# Minibinder substitutions against DELTA-actitoxin-Afr1e

The target is DELTA-actitoxin-Afr1e from Actinia fragacea.

Target sequence: SADVAGAVIDGAGLGFDVLKTVLEALGNVKRKIAVGIDNESGRTWTAMNTYFRSGTSDIVLPHKVAHGKALLYNGQKNRGPVATGVVGVIAYSMSDGNTLAVLFSVPYDYNWYSNWWNVRVYKGQKRANQRMYEELYYHRSPFRGDNGWHSRSLGYGLKSRGFMNSSGHAILEIHVTKA

Starting binder sequence: MKVDRVERLAPNEVRFYDEDGRVLATIKEDLHPDGDADEDVELHVPFPSPHALPAEMQAALERMYEELKAAQQ

Modelled complex:
Amino acid sequence: SADVAGAVIDGAGLGFDVLKTVLEALGNVKRKIAVGIDNESGRTWTAMNTYFRSGTSDIVLPHKVAHGKALLYNGQKNRGPVATGVVGVIAYSMSDGNTLAVLFSVPYDYNWYSNWWNVRVYKGQKRANQRMYEELYYHRSPFRGDNGWHSRSLGYGLKSRGFMNSSGHAILEIHVTKA
Amino acid sequence: MKVDRVERLAPNEVRFYDEDGRVLATIKEDLHPDGDADEDVELHVPFPSPHALPAEMQAALERMYEELKAAQQ
Repeated sequence: SADVAGAVIDGAGLGFDVLKTVLEALGNVKRKIAVGIDNESGRTWTAMNTYFRSGTSDIVLPHKVAHGKALLYNGQKNRGPVATGVVGVIAYSMSDGNTLAVLFSVPYDYNWYSNWWNVRVYKGQKRANQRMYEELYYHRSPFRGDNGWHSRSLGYGLKSRGFMNSSGHAILEIHVTKA
Repeated sequence: MKVDRVERLAPNEVRFYDEDGRVLATIKEDLHPDGDADEDVELHVPFPSPHALPAEMQAALERMYEELKAAQQ
């Protein structure tokens, strides 16, 4: 079957081709994003929520993501006469009791702003909200979407490696692995 | 930042100025065949928020969009 946003696929299948397909299935808008997150953490992930600071998604987060699987998700600017980007935070509860949080930010203007992303683990159960967005965007060392791969330790026996391009048709690919 | 003047450069393009005549932003509306709109945004100065336009600019875009929709009928 075709790989689509809202699906869970084998983690080995996550890559540029799949995410490009997710992105191309969205409408022809100037700001949109395909997100893929590979769970190689040894934990099961259960969806909590997505918080949108700007933009929206036409689907819900995949409910469960087992170790060895990857989730596919999307977002896009609000349709209509609204100059907006697509900016938000995805939160997943992990079976170890902690929360995986992923920031994506694709702004409406590139003269003064850039793509940004972040991935962090929060202790305990924490829903994505405005405060978490502000922490991840302004205070917890986000990565610029610079067409390159970036890595960090997440604590809790985990590390991450991810990629985001610099385009308004954005791809964010993240792999969460055991440290 | 205060918008002083709004200039319609074309049926689908608007430019915003401050009281000193400085260009703040130029915005072009692309109306898709299915009736949805999308925008090309060019900020000429830094804005207070990277995620939303000031309310009066947003109102002007909504007005332009309604005019474009009406012209398609």

Every structure and binding effect described here is predicted by computation, not measured.

## 1. Gln58Val

How does Gln58Val, in the binder's first helix, compare with the starting baseline?

Prediction: The mutant is a poorer predicted binder. Gln58 hydrogen-bonds to the backbone of target Pro81, whereas the valine mutant cannot be placed confidently on the target. Valine's side chain cannot form that bond, which may explain the loss.

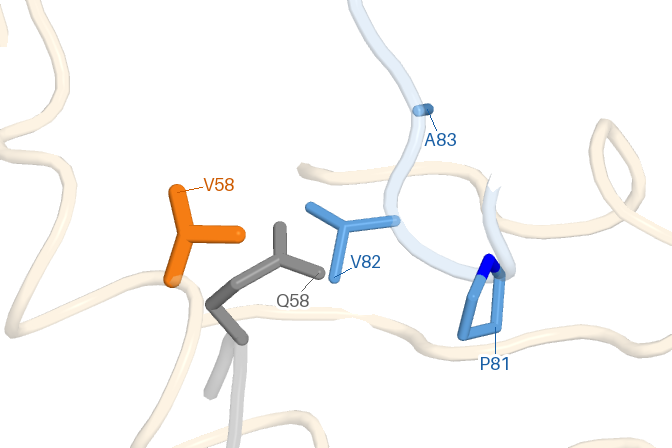
Gln58Val, with the old side chain gray, the new one orange, and target Pro81, Val82 and Ala83 blue. Only one of the repeated predictions is pictured each time, with dashes for its possible hydrogen bonds; the discussion ignores those that don't recur across predictions.

## 2. Asp40Gln

What does Asp40Gln do in the binder's fourth strand?

Prediction: Predicted affinity decreases. Asp40 rests against target Lys30 in a salt bridge, and with neutral glutamine no reliable complex emerges. The negative charge probably matters here, and the baseline keeps aspartate.

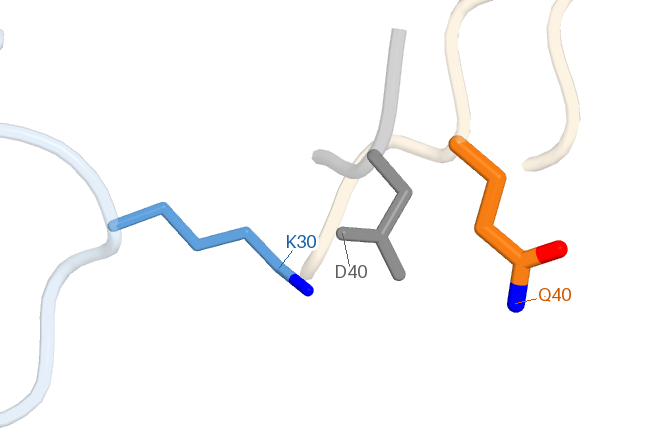
Asp40Gln with target Lys30.

## 3. His32Leu

Does His32Leu, in the binder's third strand, make a difference?

Prediction: Predicted affinity is about the same, so the baseline stands. His32 hydrogen-bonds to the backbone of target Asn28, while leucine only grazes target Asn28 and Val29. The bond may be dispensable, or shifting contacts elsewhere may compensate.

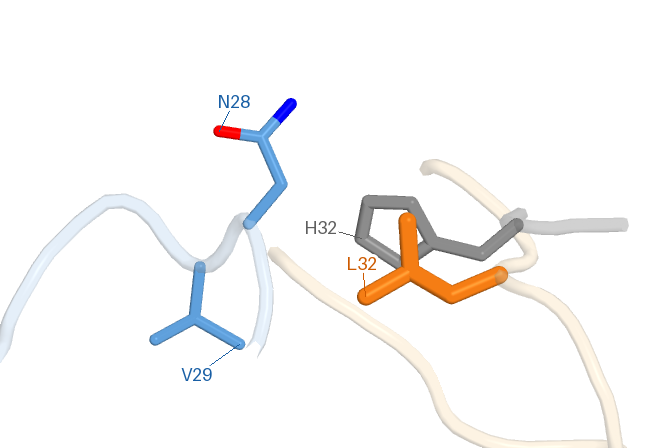
His32Leu with target Asn28 and Val29.

## 4. Gln58Asn

What follows when Gln58Asn shortens this binder side chain?

Prediction: There is no clear predicted gain or loss, and Gln58 stays. Asparagine gives up the bond to target Pro81 but lies against target Val82 and hydrogen-bonds to the Ala83 backbone. The shorter amide seems to find an equivalent partner on the same loop.

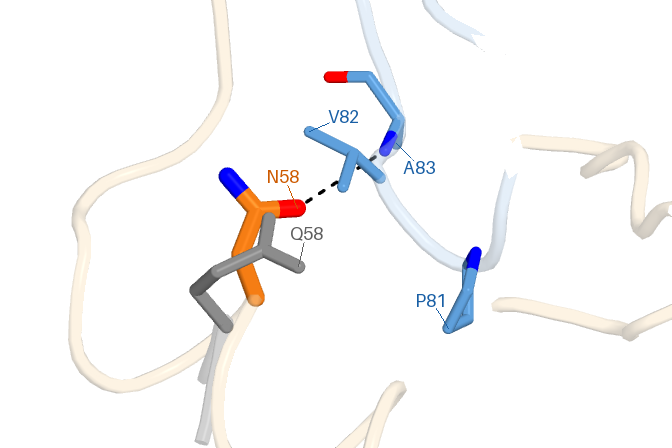
Gln58Asn with target Pro81, Val82 and Ala83.

## 5. Val45Ala

How does the binder respond to Val45Ala, in the loop after its fourth strand?

Prediction: The result is a predicted loss. Val45 hydrogen-bonds through its backbone to target Trp112, but the mutant's placement is uncertain. Alanine has the same backbone groups, so that contact alone does not explain the result.

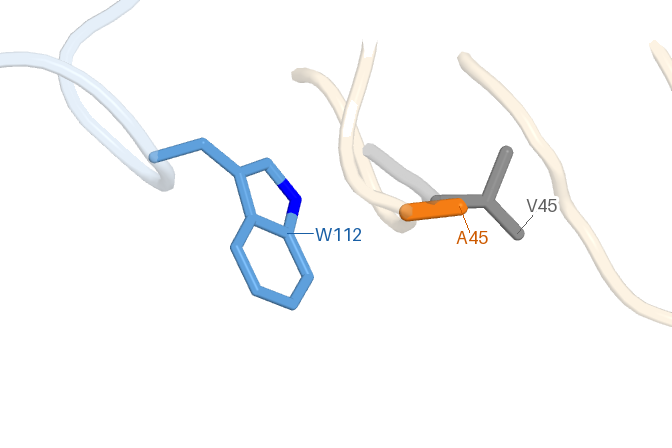
Val45Ala with target Trp112.

## 6. Gln58Phe

What happens when Gln58Phe puts an aromatic ring on the binder's helix?

Prediction: Predicted affinity decreases, and no dependable binding arrangement is found. Like valine, phenylalanine cannot replace glutamine's hydrogen bond to the backbone of target Pro81, suggesting that this position needs a polar group.

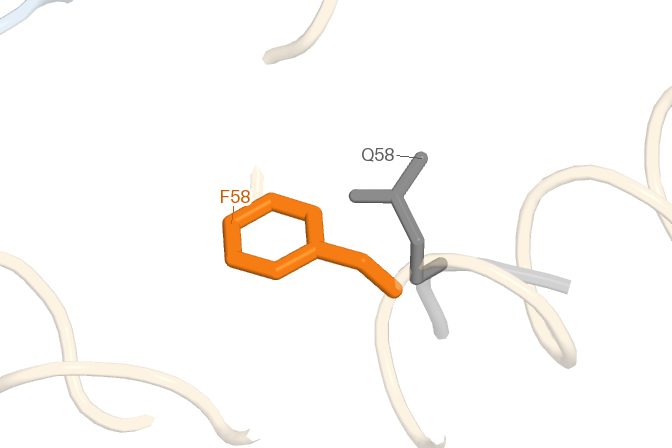
Gln58Phe, with the old binder overlaid on the new pose and no target residue near enough to draw.

## 7. His51Phe

What comes of exchanging rings in the binder's loop with His51Phe?

Prediction: This mutant is a poorer predicted binder. His51 nestles against target Arg53, Val87 and Tyr133 and hydrogen-bonds to that tyrosine. With phenylalanine the complex cannot be modelled confidently, perhaps because the larger ring lacks histidine's hydrogen-bonding nitrogens. The starting design remains the baseline.

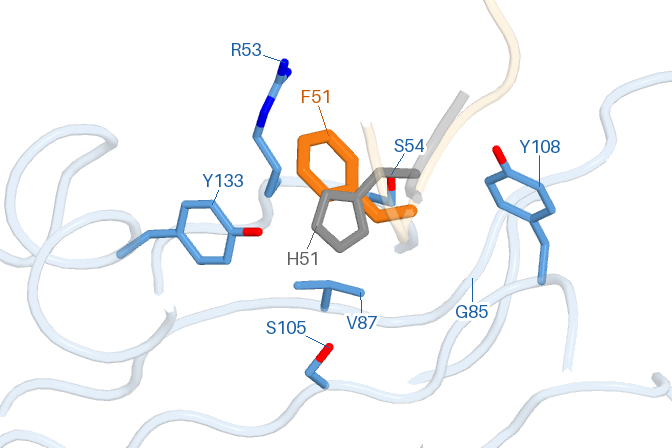
His51Phe with target Arg53, Ser54, Gly85, Val87, Ser105, Tyr108 and Tyr133.

## 8. Glu39Phe

How does Glu39Phe fare in the binder's fourth strand?

Prediction: The mutant is a better predicted binder and becomes the baseline. Glu39 forms a salt bridge with target Lys77, touches target Pro81 and Val82, and hydrogen-bonds to the latter's backbone. Phenylalanine gives up the polar interactions and covers target Pro81, Val82 and Ala83, a nonpolar patch that plausibly suits its ring. Among other shifts, binder Asp36 picks up a salt bridge to target Lys77, which may offset the one lost.

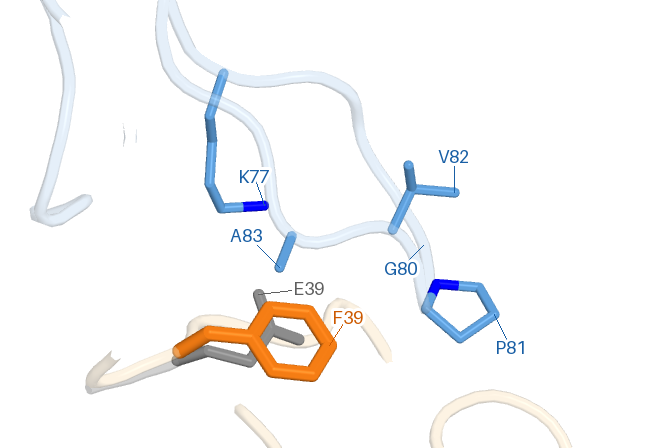
Glu39Phe with target Lys77, Gly80, Pro81, Val82 and Ala83.

## 9. Ala52Glu

What is the effect of adding a charge to the binder's loop with Ala52Glu?

Prediction: Predicted affinity increases, and the substitution joins Phe39 in the baseline. Glutamate keeps alanine's backbone hydrogen bond to target Tyr108 and adds a salt bridge with target Arg53. That pairing apparently outweighs contacts lost elsewhere, including binder Val41 against target Tyr108.

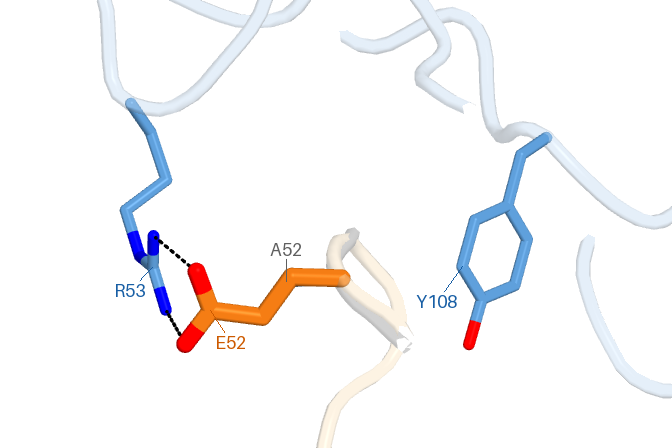
Ala52Glu with target Arg53 and Tyr108.

## 10. His32Thr

How does His32Thr, a smaller polar choice for the binder's third strand, compare?

Prediction: A predicted loss is probable, so His32 stays. In this baseline histidine only skims target Asn28 and Val29, as does threonine, so local contacts explain little. Any cost may be indirect: binder Asp30, Asp34 and Asp36 lose salt bridges, although binder Asp38 gains a pairing with target Lys30.

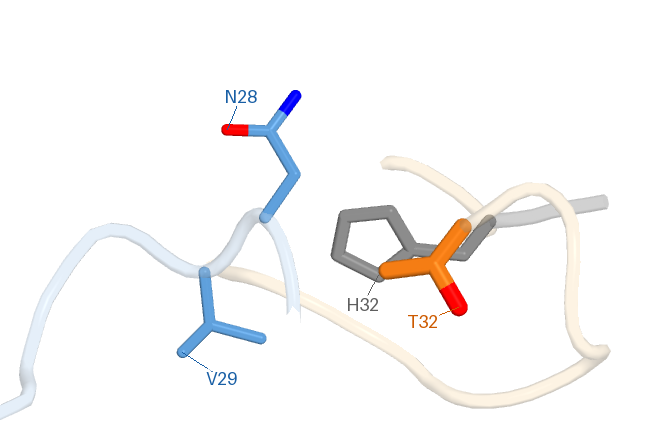
His32Thr with target Asn28 and Val29.

## 11. Gln58Tyr

What does Gln58Tyr do on the binder's helix?

Prediction: Predicted affinity is essentially unchanged, and the baseline keeps glutamine. Both residues lean on target Val82, while the hydrogen bond moves from the backbone of target Pro81 to that of Ala83. Glutamine, asparagine and tyrosine have hydrogen-bonding side chains, unlike valine and phenylalanine. That ability may matter more than size, although tyrosine is tested on a different baseline.

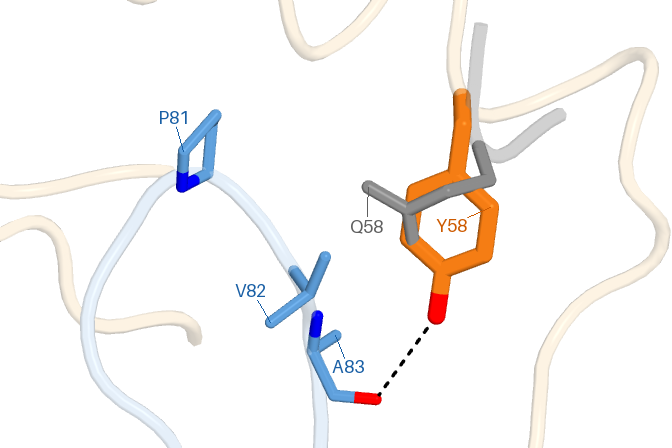
Gln58Tyr with target Pro81, Val82 and Ala83.

## 12. Asp36Gln

What happens when Asp36Gln removes a charge from the binder's fourth strand?

Prediction: The substitution brings a predicted loss and is dropped. Asp36 forms salt bridges with target Lys77 and Arg79, rests against that arginine, and hydrogen-bonds to the backbone of target Gly80. Glutamine makes only glancing contact in this region, suggesting that the target's basic loop prefers an acidic partner.

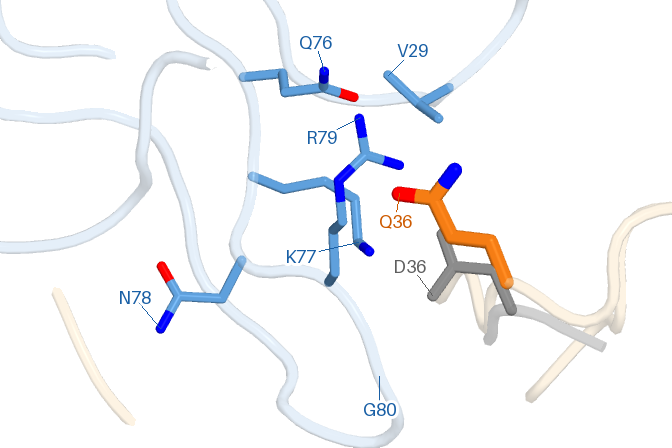
Asp36Gln with target Val29, Gln76, Lys77, Asn78, Arg79 and Gly80.

## 13. Glu42Asn

And when Glu42Asn removes a charge farther along that strand?

Prediction: The substitution brings a predicted gain and enters the baseline. Glu42 scarcely meets target Asp109 and Asn111, whereas asparagine hydrogen-bonds to Asn111. The new bond may help, as may removing a negative charge near the target's acidic Asp109.

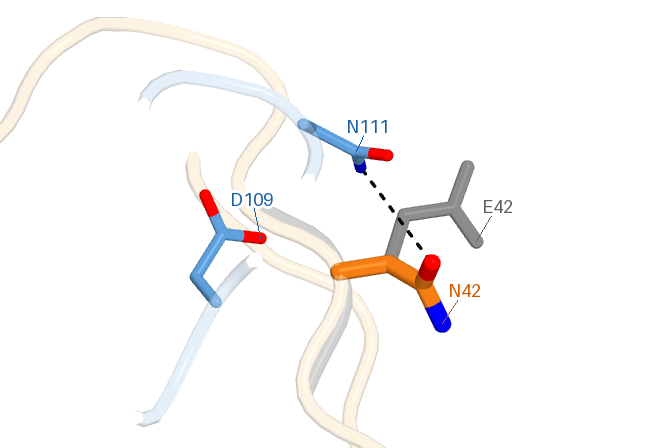
Glu42Asn with target Asp109 and Asn111.

## 14. Val45Met

Does Val45Met, a longer side chain in the binder's loop, change the picture?

Prediction: Predicted affinity holds roughly steady, and Val45 stays. Methionine only brushes target Trp112, without valine's backbone hydrogen bond. Given the alanine result, side-chain bulk may help shape the binder's loop. Binder Asn42 also loses its bond to target Asn111, hinting that this bond is not essential.

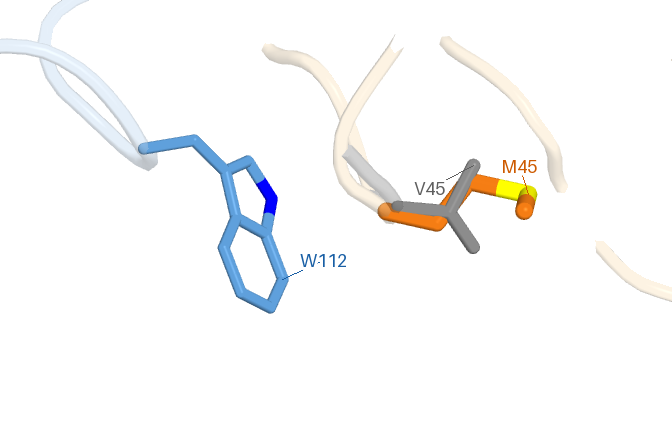
Val45Met with target Trp112.

## 15. Asp38Glu

What results when Asp38Glu lengthens an acidic side chain in the binder's fourth strand?

Prediction: The mutant is a far poorer predicted binder and is not kept. Asp38 lies against target Lys30 and Lys77 and hydrogen-bonds to the Lys30 backbone. Glutamate retains these contacts, touches target Val29 and forms a salt bridge with Lys77, so local contacts do not explain the drop. Its extra length may shift the interface: amid other changes, binder Asp30, Asn42 and Leu43 lose interactions with target Lys30, Asn111 and Tyr113, respectively.

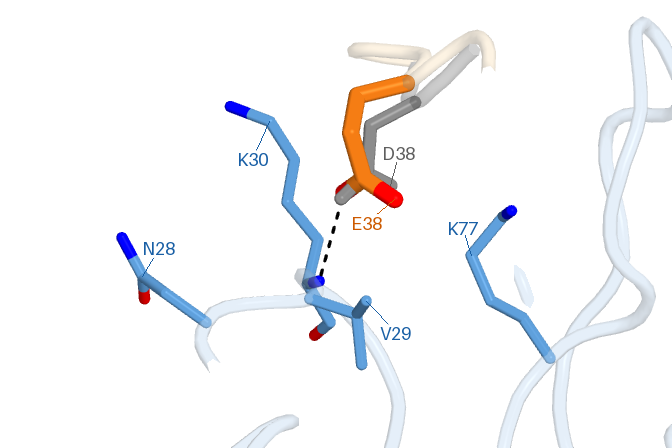
Asp38Glu with target Asn28, Val29, Lys30 and Lys77.

## What the predictions favor

The best design combines Glu39Phe, Ala52Glu and Glu42Asn. It is a far better predicted binder than the starting design, with a confidently modelled interface.

Final binder sequence: MKVDRVERLAPNEVRFYDEDGRVLATIKEDLHPDGDADFDVNLHVPFPSPHELPAEMQAALERMYEELKAAQQ

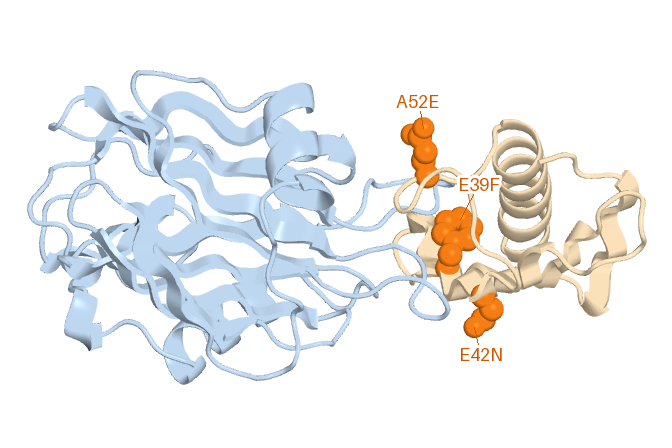
The whole final complex, with the target pale blue, the binder pale orange, and side chains that differ from the start as orange spheres.

The predictions favor acidic binder residues facing the target's basic ones: Asp30 and Asp40 at target Lys30, Asp34 at target Arg79, Asp36 at target Lys77 and Arg79, and Glu52 at target Arg53. They prefer a nonpolar ring at binder position 39, over target Pro81 to Ala83, and a neutral amide at binder position 42, near target Asp109 and Asn111.

Binder Leu43 and the following loop supply packing and backbone hydrogen bonds along the target stretch from Tyr108 to Tyr113. Histidine is favored over phenylalanine at binder position 51, beside target Tyr133. Binder position 58 appears to need a hydrogen-bonding side chain, and position 45 more bulk than alanine.

For the binder, the predictions argue against neutralizing Asp36 or Asp40, placing purely nonpolar side chains at 51 or 58, shrinking Val45, and probably using threonine at 32. They most strongly disfavor lengthening Asp38 to glutamate, even though the charge is preserved.